The binder covered a patch made mostly of loops on the YopX protein domain-containing protein from Paenibacillus, where hydrophobic side chains lay among charged ones. All structures here were computed, and every statement about binding is a prediction drawn from a modelled interface, not a measurement.

Target sequence: MNIKIQKTGLKKDEVFFEADAGEGRGIWCGAQVKPGDLAMVEFEIPALLMRWVDIIPAGGGDHGICLEGDIVVLTGVLDNIEEDGTGCLQLDGELIMFESLGEPMALGSLVEVRTREIRLYPIFL

Starting minibinder, 84 residues: SNMAEELIESLKAGIPVIDEPDDLEEFFDDGAKFIRKQKLTRDQIERVIEAHKGMYGGIVAKNPDFKPVADDFLEKLEELAEEQ

Computed backbone of the complex, before any changes:
């Protein structure tokens, strides 16, 4: 996903970013970055997601990324889920990997993934 | 890291939005998997037990059919704590 770094946060390596899909924050996992920098990143969701809490039905809301206080809200289509709870969220033409306890919902459902932390891994050196 | 507090917050958030006993059972089974996968210590599991006991009255008040499910989860938590 292509992002623009908007500002650094108070936590170590914390950045706020803008993408076509909306606005978010995460932990920068690359060489030092500054406000105004453009990057292509992969997202990692390090938390183990619990059903009914961390991955829930979206109820027909907009696809994208937004902030609700500390919570990063990722809204997209549940594209794949393995029996062990490893799955993919399809968001703005990108696939975001996650791990959940059990199978959250039917494939093709619009879902919200709600997490306090995402990690941003720059692509290409 | 505070994996016990993370699980406790998830339990507090999830129980109010669950209306069926079978779904609550699945949610509690997921809680037990969290404990095993994240390798919570005995002390951490005991904090989860105390939180579950604190929520118990509210769980049963929401739906009396939740009582056997909440009782079974307490037994499961105690078993997990003894395994540590």
């Amino acid at each position: 996903m292509n992002i623009k770094i908007q500002k650094t946060g108070l936590k170590k390596d914390e950045v706020f970013f803008e993408a076509d899909a909306g606005e978010g924050r995460g932990i920068w996992c690359g060489a030092q970055v500054k406000p105004g920098d453009l990057a292509m990143v992969e997202f990692e969701i390090p938390a183990l997601l619990m059903r009914w809490v961390d991955i829930i039905p979206a109820g027909g809301g907009d696809h994208g990324i937004c902030l609700e206080g500390d919570i990063v809200v990722l809204t997209g289509v549940l594209d794949n889920i393995e029996e062990d709870g490893t799955g993919c969220l399809q968001l703005d033409g990108e696939l975001i990997m996650f791990e959940s306890l059990g199978e959250p919902m039917a494939l093709g459902s619009l879902v919200e993934v709600r997490t306090r932390e995402i990690r941003l891994y720059p692509i290409f050196l | 890291s505070n994996m016990a507090e993370e699980l406790i917050e998830s339990l507090k958030a999830g129980i109010p939005v669950i209306d069926e006993p079978d779904d609550l059972e699945e949610f509690f089974d997921d809680g037990a998997k969290f404990i095993r996968k994240q390798k919570l210590t005995r002390d951490q599991i005991e904090r989860v037990i105390e939180a579950h006991k604190g929520m118990y009255g509210g769980i049963v008040a929401k739906n009396p059919d939740f009582k056997p499910v909440a009782d079974d989860f307490l037994e499961k938590l105690e078993e997990l704590a003894e395994e540590q």

From the binder's first helix, Leu7 and Ala13 rested on target Met50 and Val53, respectively, while Ile18 in the following loop met target Trp52. The second helix ran across target Met50 to Val53 and reached Glu99 and Leu101. Each trial was made from, and compared with, the working design, meaning the best one so far.

Trial 1, S10K/F34W, ranked far better and became the working design. In the binder's first helix, Ser10 had only grazed the target, whereas Lys10 lay against target Met50 and Val53 and formed a salt bridge with Asp54. In the second helix, Trp34 kept the phenylalanine's contact with target Leu101, added Leu48 and Met50, and hydrogen-bonded to the Leu48 backbone. Binder Ala13 eased off target Val53. Both larger side chains plausibly helped, but neither was tested alone.

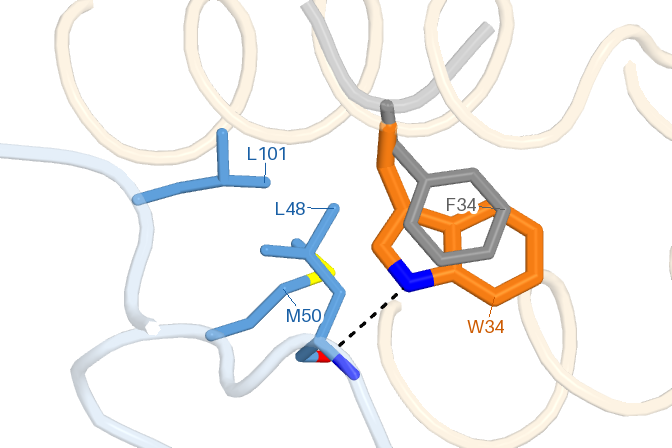
F34W beside target Leu48, Met50 and Leu101, with the old side chain gray, the new one orange and target residues blue. Here and below, any dashes link polar atoms that lie close in one sampled model; the text counts only contacts that most of the models share.

Trial 2, I18W/D23M, ranked lower. Binder Ile18 in the loop and Asp23 in the second helix had both leaned on target Trp52. The new tryptophan still did, but the methionine made no lasting contact. Binder Phe27 also lost target Trp52, and binder Leu7 lost target Met50, suggesting that the changes disturbed neighbouring packing.

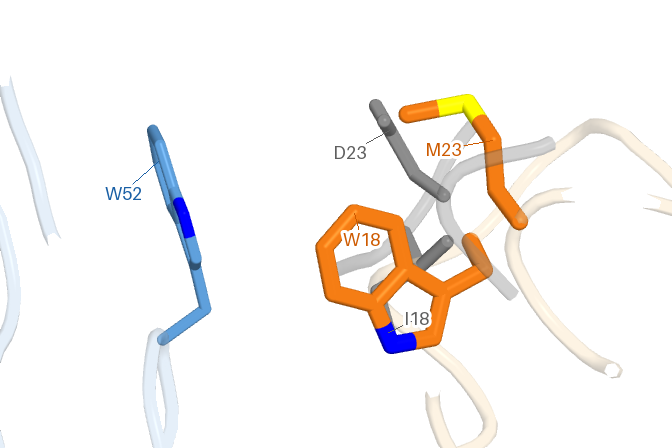
I18W/D23M next to target Trp52.

In trial 3, E26I/F27R was predicted to weaken binding greatly. On the second helix, Ile26 gave up the glutamate's salt bridge with target Arg51 and its contact with Trp52. Binder Arg27 only skimmed target Met50, Trp52 and Val53, where the phenylalanine had nestled. The binder shifted, and its Leu7, Ile18 and Asp23 lost their contacts. Removing an acid and adding a positive charge near target Arg51 probably compounded the loss of the ring.

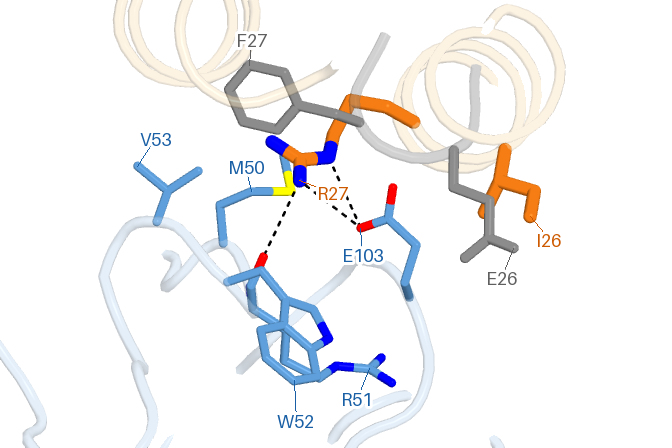
E26I/F27R with target Met50, Arg51, Trp52, Val53 and Glu103.

Trial 4, D30L/W34M, ranked worse. Binder Leu30, in the second helix, touched target Trp52, Leu101 and Gly102 but could not replace the aspartate's salt bridge with Arg51. Binder Met34 retained the tryptophan's packing partners without its hydrogen bond, and binder Leu7 left target Met50. A new hydrogen bond from binder Glu26 to the backbone of target Glu103 apparently did not make up for these losses.

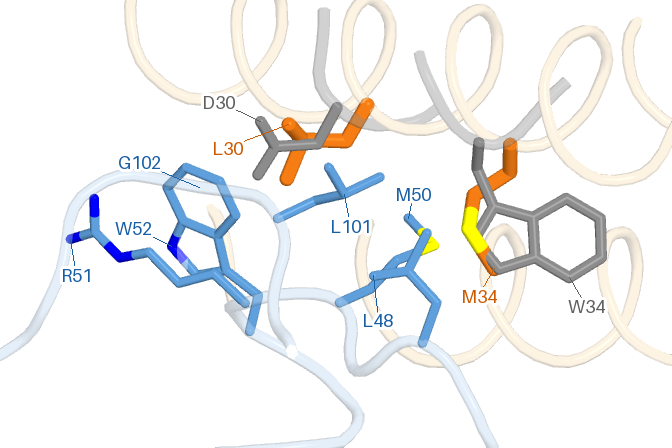
D30L/W34M among target Leu48, Met50, Arg51, Trp52, Leu101 and Gly102.

Trial 5, K33Q/W34F, was predicted to be harmless, ranking about level, and was not carried forward. Binder Gln33 lay against target Leu101 as the lysine had. Binder Phe34 touched target Leu48 and Leu101 but lost Met50 and the hydrogen bond. This suggested that the bond was dispensable and that S10K mattered more in trial 1, although K33Q could have masked a cost.

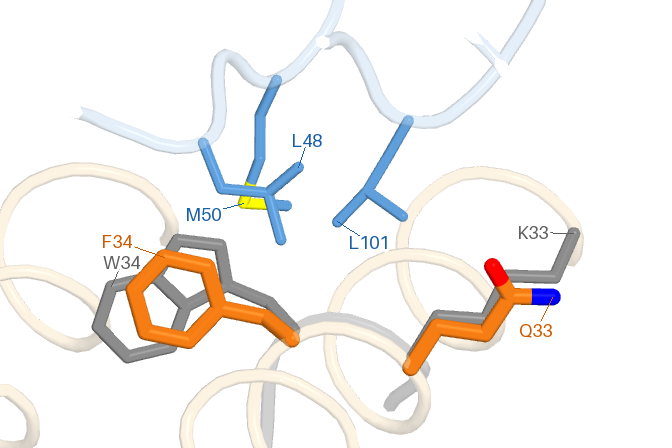
K33Q/W34F near target Leu48, Met50 and Leu101.

With L7A/K10A in trial 6, predicted affinity was far lower. The variant could not be placed reliably on the target. In the working design, these first-helix residues had both covered target Met50, and the lysine had also reached Val53 and Asp54. Alanines were probably too short for that packing, and they offered no charge for the salt bridge.

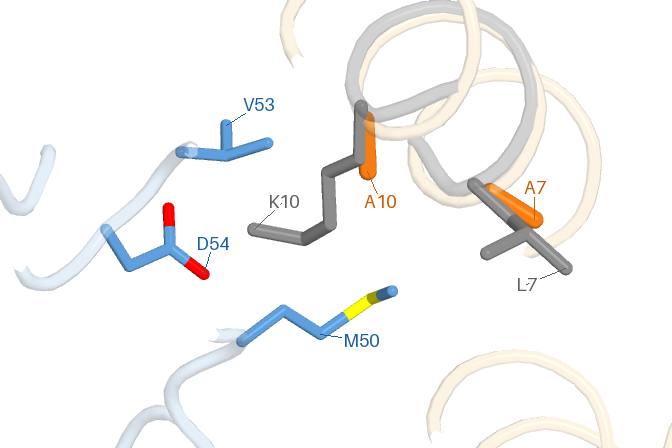
L7A/K10A laid onto the working design's pose, with target Met50, Val53 and Asp54.

Trial 7, V17P/W34L, was predicted to be harmful. Binder Val17, at the end of the first helix, had brushed target Trp52, while proline made no stable contact. Binder Leu34 kept target Met50 and Leu101 but lost both packing and hydrogen bonding with Leu48. The salt bridge from binder Lys37 to target Glu99 also disappeared. Either these losses or proline's constraint on the backbone could have been responsible.

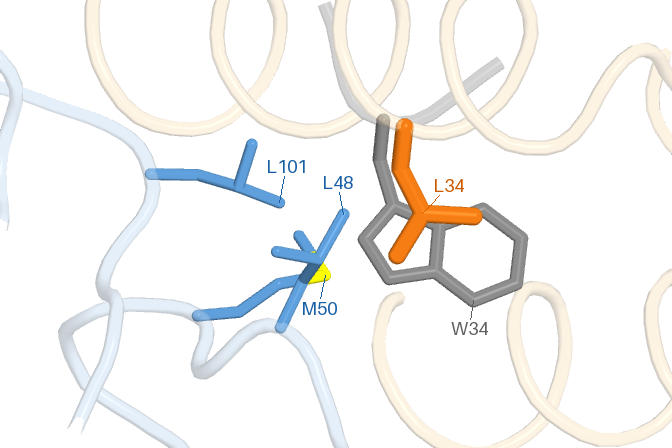
W34L with target Leu48, Met50 and Leu101.

Trial 8, L7I/E9A, ranked about the same, leaving the working design in place. Binder Ile7 met target Met50 as leucine had, consistent with a similar hydrophobic side chain serving equally well. Binder Glu9, also in the first helix, had made only glancing contact with target Arg116, so alanine seemed to remove little.

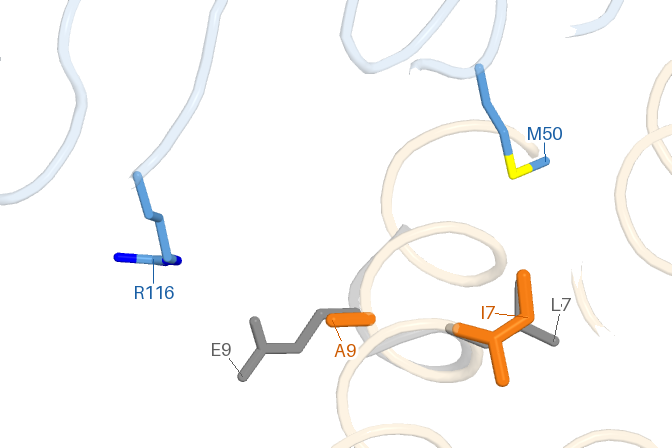
L7I/E9A beside target Met50 and Arg116.

In trial 9, W34R/L74Y left predicted affinity essentially unchanged and was not kept. Binder Arg34 reproduced the tryptophan's contacts with target Leu48, Met50 and Leu101, including the backbone hydrogen bond. Arginine likewise combines nonpolar surface with a hydrogen-bond donor, which may explain the tolerance. Binder Ala13 regained target Val53, and position 74 in the fourth helix had no persistent target contact before or after.

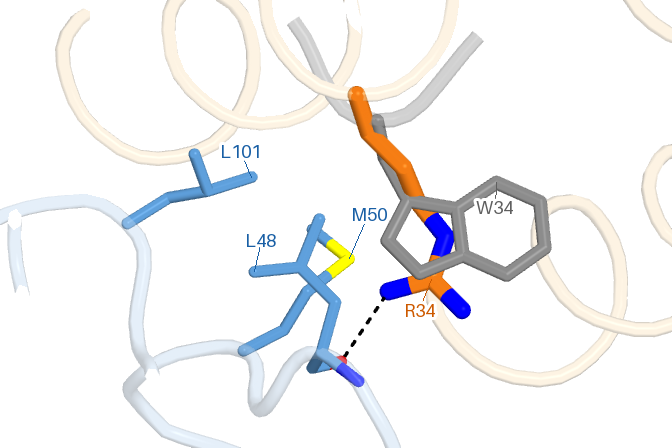
W34R against target Leu48, Met50 and Leu101.

Trial 10, L7E/E26D, ranked far lower. No dependable bound arrangement emerged, so only the old contacts offered clues. Glutamate at binder position 7 put a charge where leucine had covered hydrophobic target Met50. Aspartate at binder position 26 preserved the charge but shortened the reach toward target Arg51 and Trp52. Either could have done the damage.

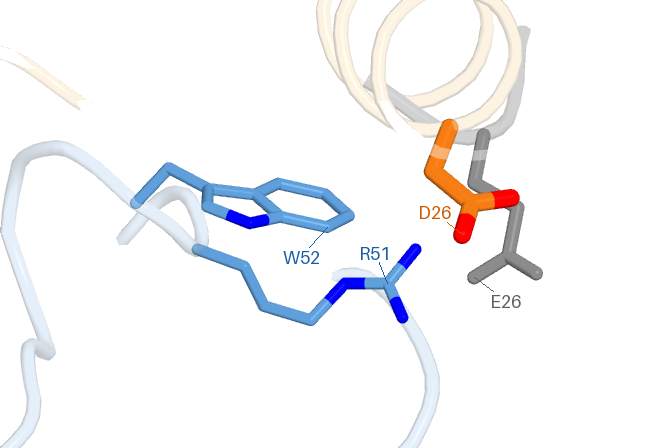
E26D superimposed on the working design's pose, with target Arg51 and Trp52.

Trial 11, A13P/V17E, was predicted to be very harmful. The binder's position on the target became uncertain. Its Ala13 and Val17 had only lightly touched target Val53 and Trp52, respectively, so lost contacts explained little. Proline may have distorted the first helix, or glutamate may have been poorly suited to the hydrophobic surroundings.

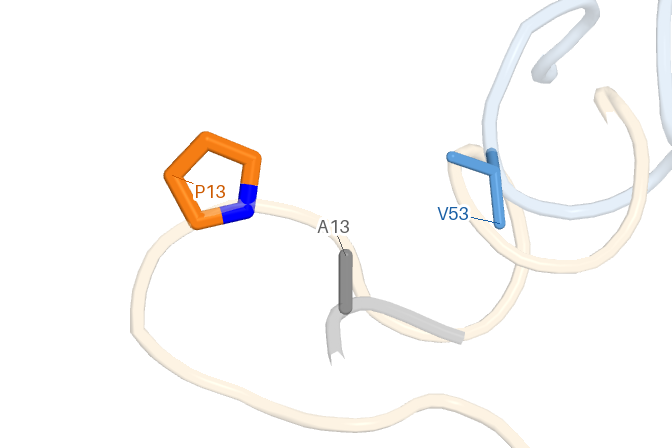
A13P overlaid on the working design's pose, beside target Val53.

For trial 12, E9D/F27E, the ranking was far worse. The model gave no trustworthy placement. Binder Glu9 had scarcely reached target Arg116, whereas binder Phe27 had sat against target Met50, Trp52 and Val53. Replacing that ring with a charged group was the likelier cause, though the changes were not separated.

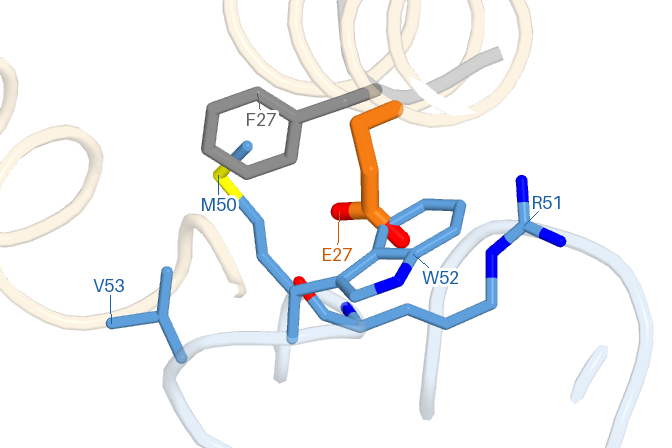
F27E laid onto the working design's pose, with target Met50, Arg51, Trp52 and Val53.

Trial 13, K33E/M55L, was predicted to strengthen binding, and both changes joined the working design. Binder Glu33, in the second helix, rested on target Leu101 just as lysine had. Position 55, in the third helix, made no regular target contact with either side chain. These contacts did not explain the gain, which might have come from altered charge balance or packing within the binder.

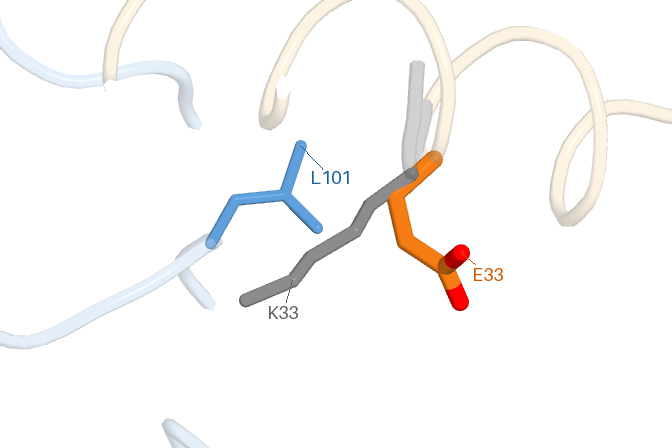
K33E next to target Leu101.

Trial 14, E9A/K10R, ranked far worse. In the updated working design, binder Glu9 formed a salt bridge with target Arg116, which alanine removed. Binder Arg10 kept the lysine's contacts with target Met50, Val53 and Asp54. The lost bridge may have mattered, but E9A had been tolerated in trial 8, when that contact was faint, and a poorer fit of the bulkier arginine could not be excluded.

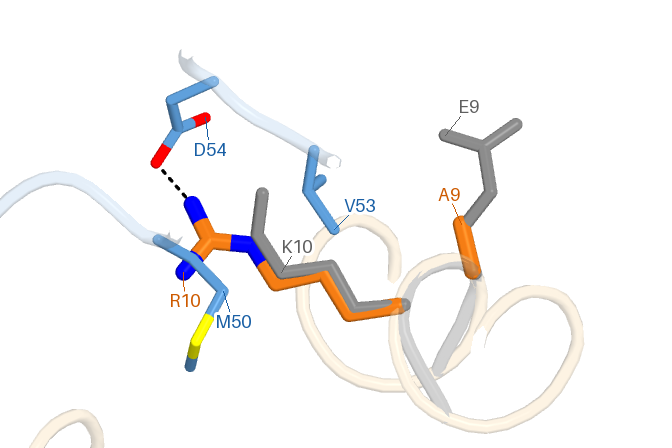
E9A/K10R with target Met50, Val53 and Asp54, the earlier binder laid onto the variant's pose.

In trial 15, D23L/D30M gave a much lower predicted affinity. Binder Leu23 still touched target Trp52, and binder Met30 lay against target Trp52, Leu101 and Gly102, but the salt bridge to Arg51 was gone. Binder Leu7 and Trp34 both lost target Met50, and the tryptophan lost its hydrogen bond too. As in trial 4, extra hydrophobic contact at position 30 seemed a poor exchange for the charge pair.

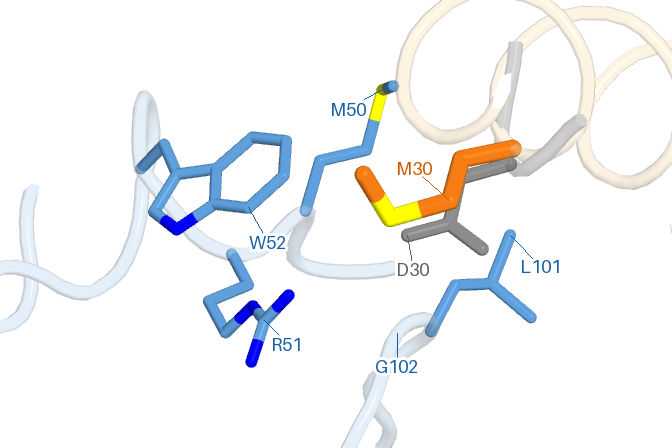
D30M among target Met50, Arg51, Trp52, Leu101 and Gly102.

Trial 16, I18V/F27Y, was predicted to weaken binding sharply. Although both changes were chemically modest, no reliable complex was obtained. Valine shortened the binder's loop residue that had touched target Trp52, and tyrosine added a hydroxyl to the ring that had met target Met50, Trp52 and Val53. That snug, nonpolar site may have had no room for a polar group, but the valine could also have contributed.

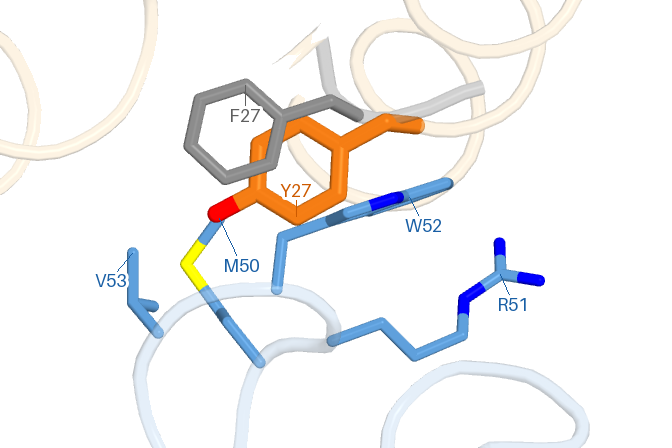
F27Y superimposed on the working design's pose, with target Met50, Arg51, Trp52 and Val53.

The best design overall came from trial 13 and carried S10K/K33E/F34W/M55L. It ranked far higher than the starting design, and its interface was predicted with confidence.

Final sequence: SNMAEELIEKLKAGIPVIDEPDDLEEFFDDGAEWIRKQKLTRDQIERVIEAHKGLYGGIVAKNPDFKPVADDFLEKLEELAEEQ

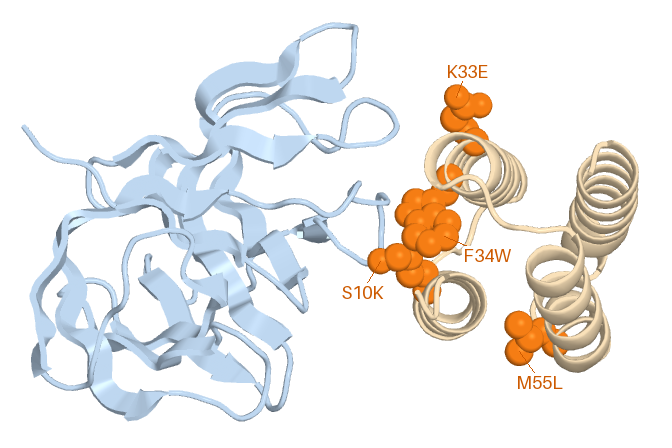
The whole final complex, with the target pale blue, the binder pale orange and the side chains that differ from the start as orange spheres.

The predictions favored a hydrophobic centre over target Met50, Trp52 and Val53, supplied by binder Phe27, Ile18 and either leucine or isoleucine at position 7, with binder Asp23 also against the tryptophan. Around it they favored complementary charges: binder Lys10 for target Asp54, binder Glu26 and Asp30 for target Arg51, and possibly binder Glu9 and Lys37 for target Arg116 and Glu99. Binder position 34 was more permissive, with tryptophan, phenylalanine and arginine each spanning target Leu48 and Leu101 in similarly ranked designs. Binder Glu33 and Leu55 were favored together. Because every change was tested in a pair, these preferences remained inferences. The predictions argued against charge at binder position 7, charge or added polarity at 27, trimming 7 and 10 together, hydrophobic replacements for the acids facing target Arg51, and proline in the binder's first helix.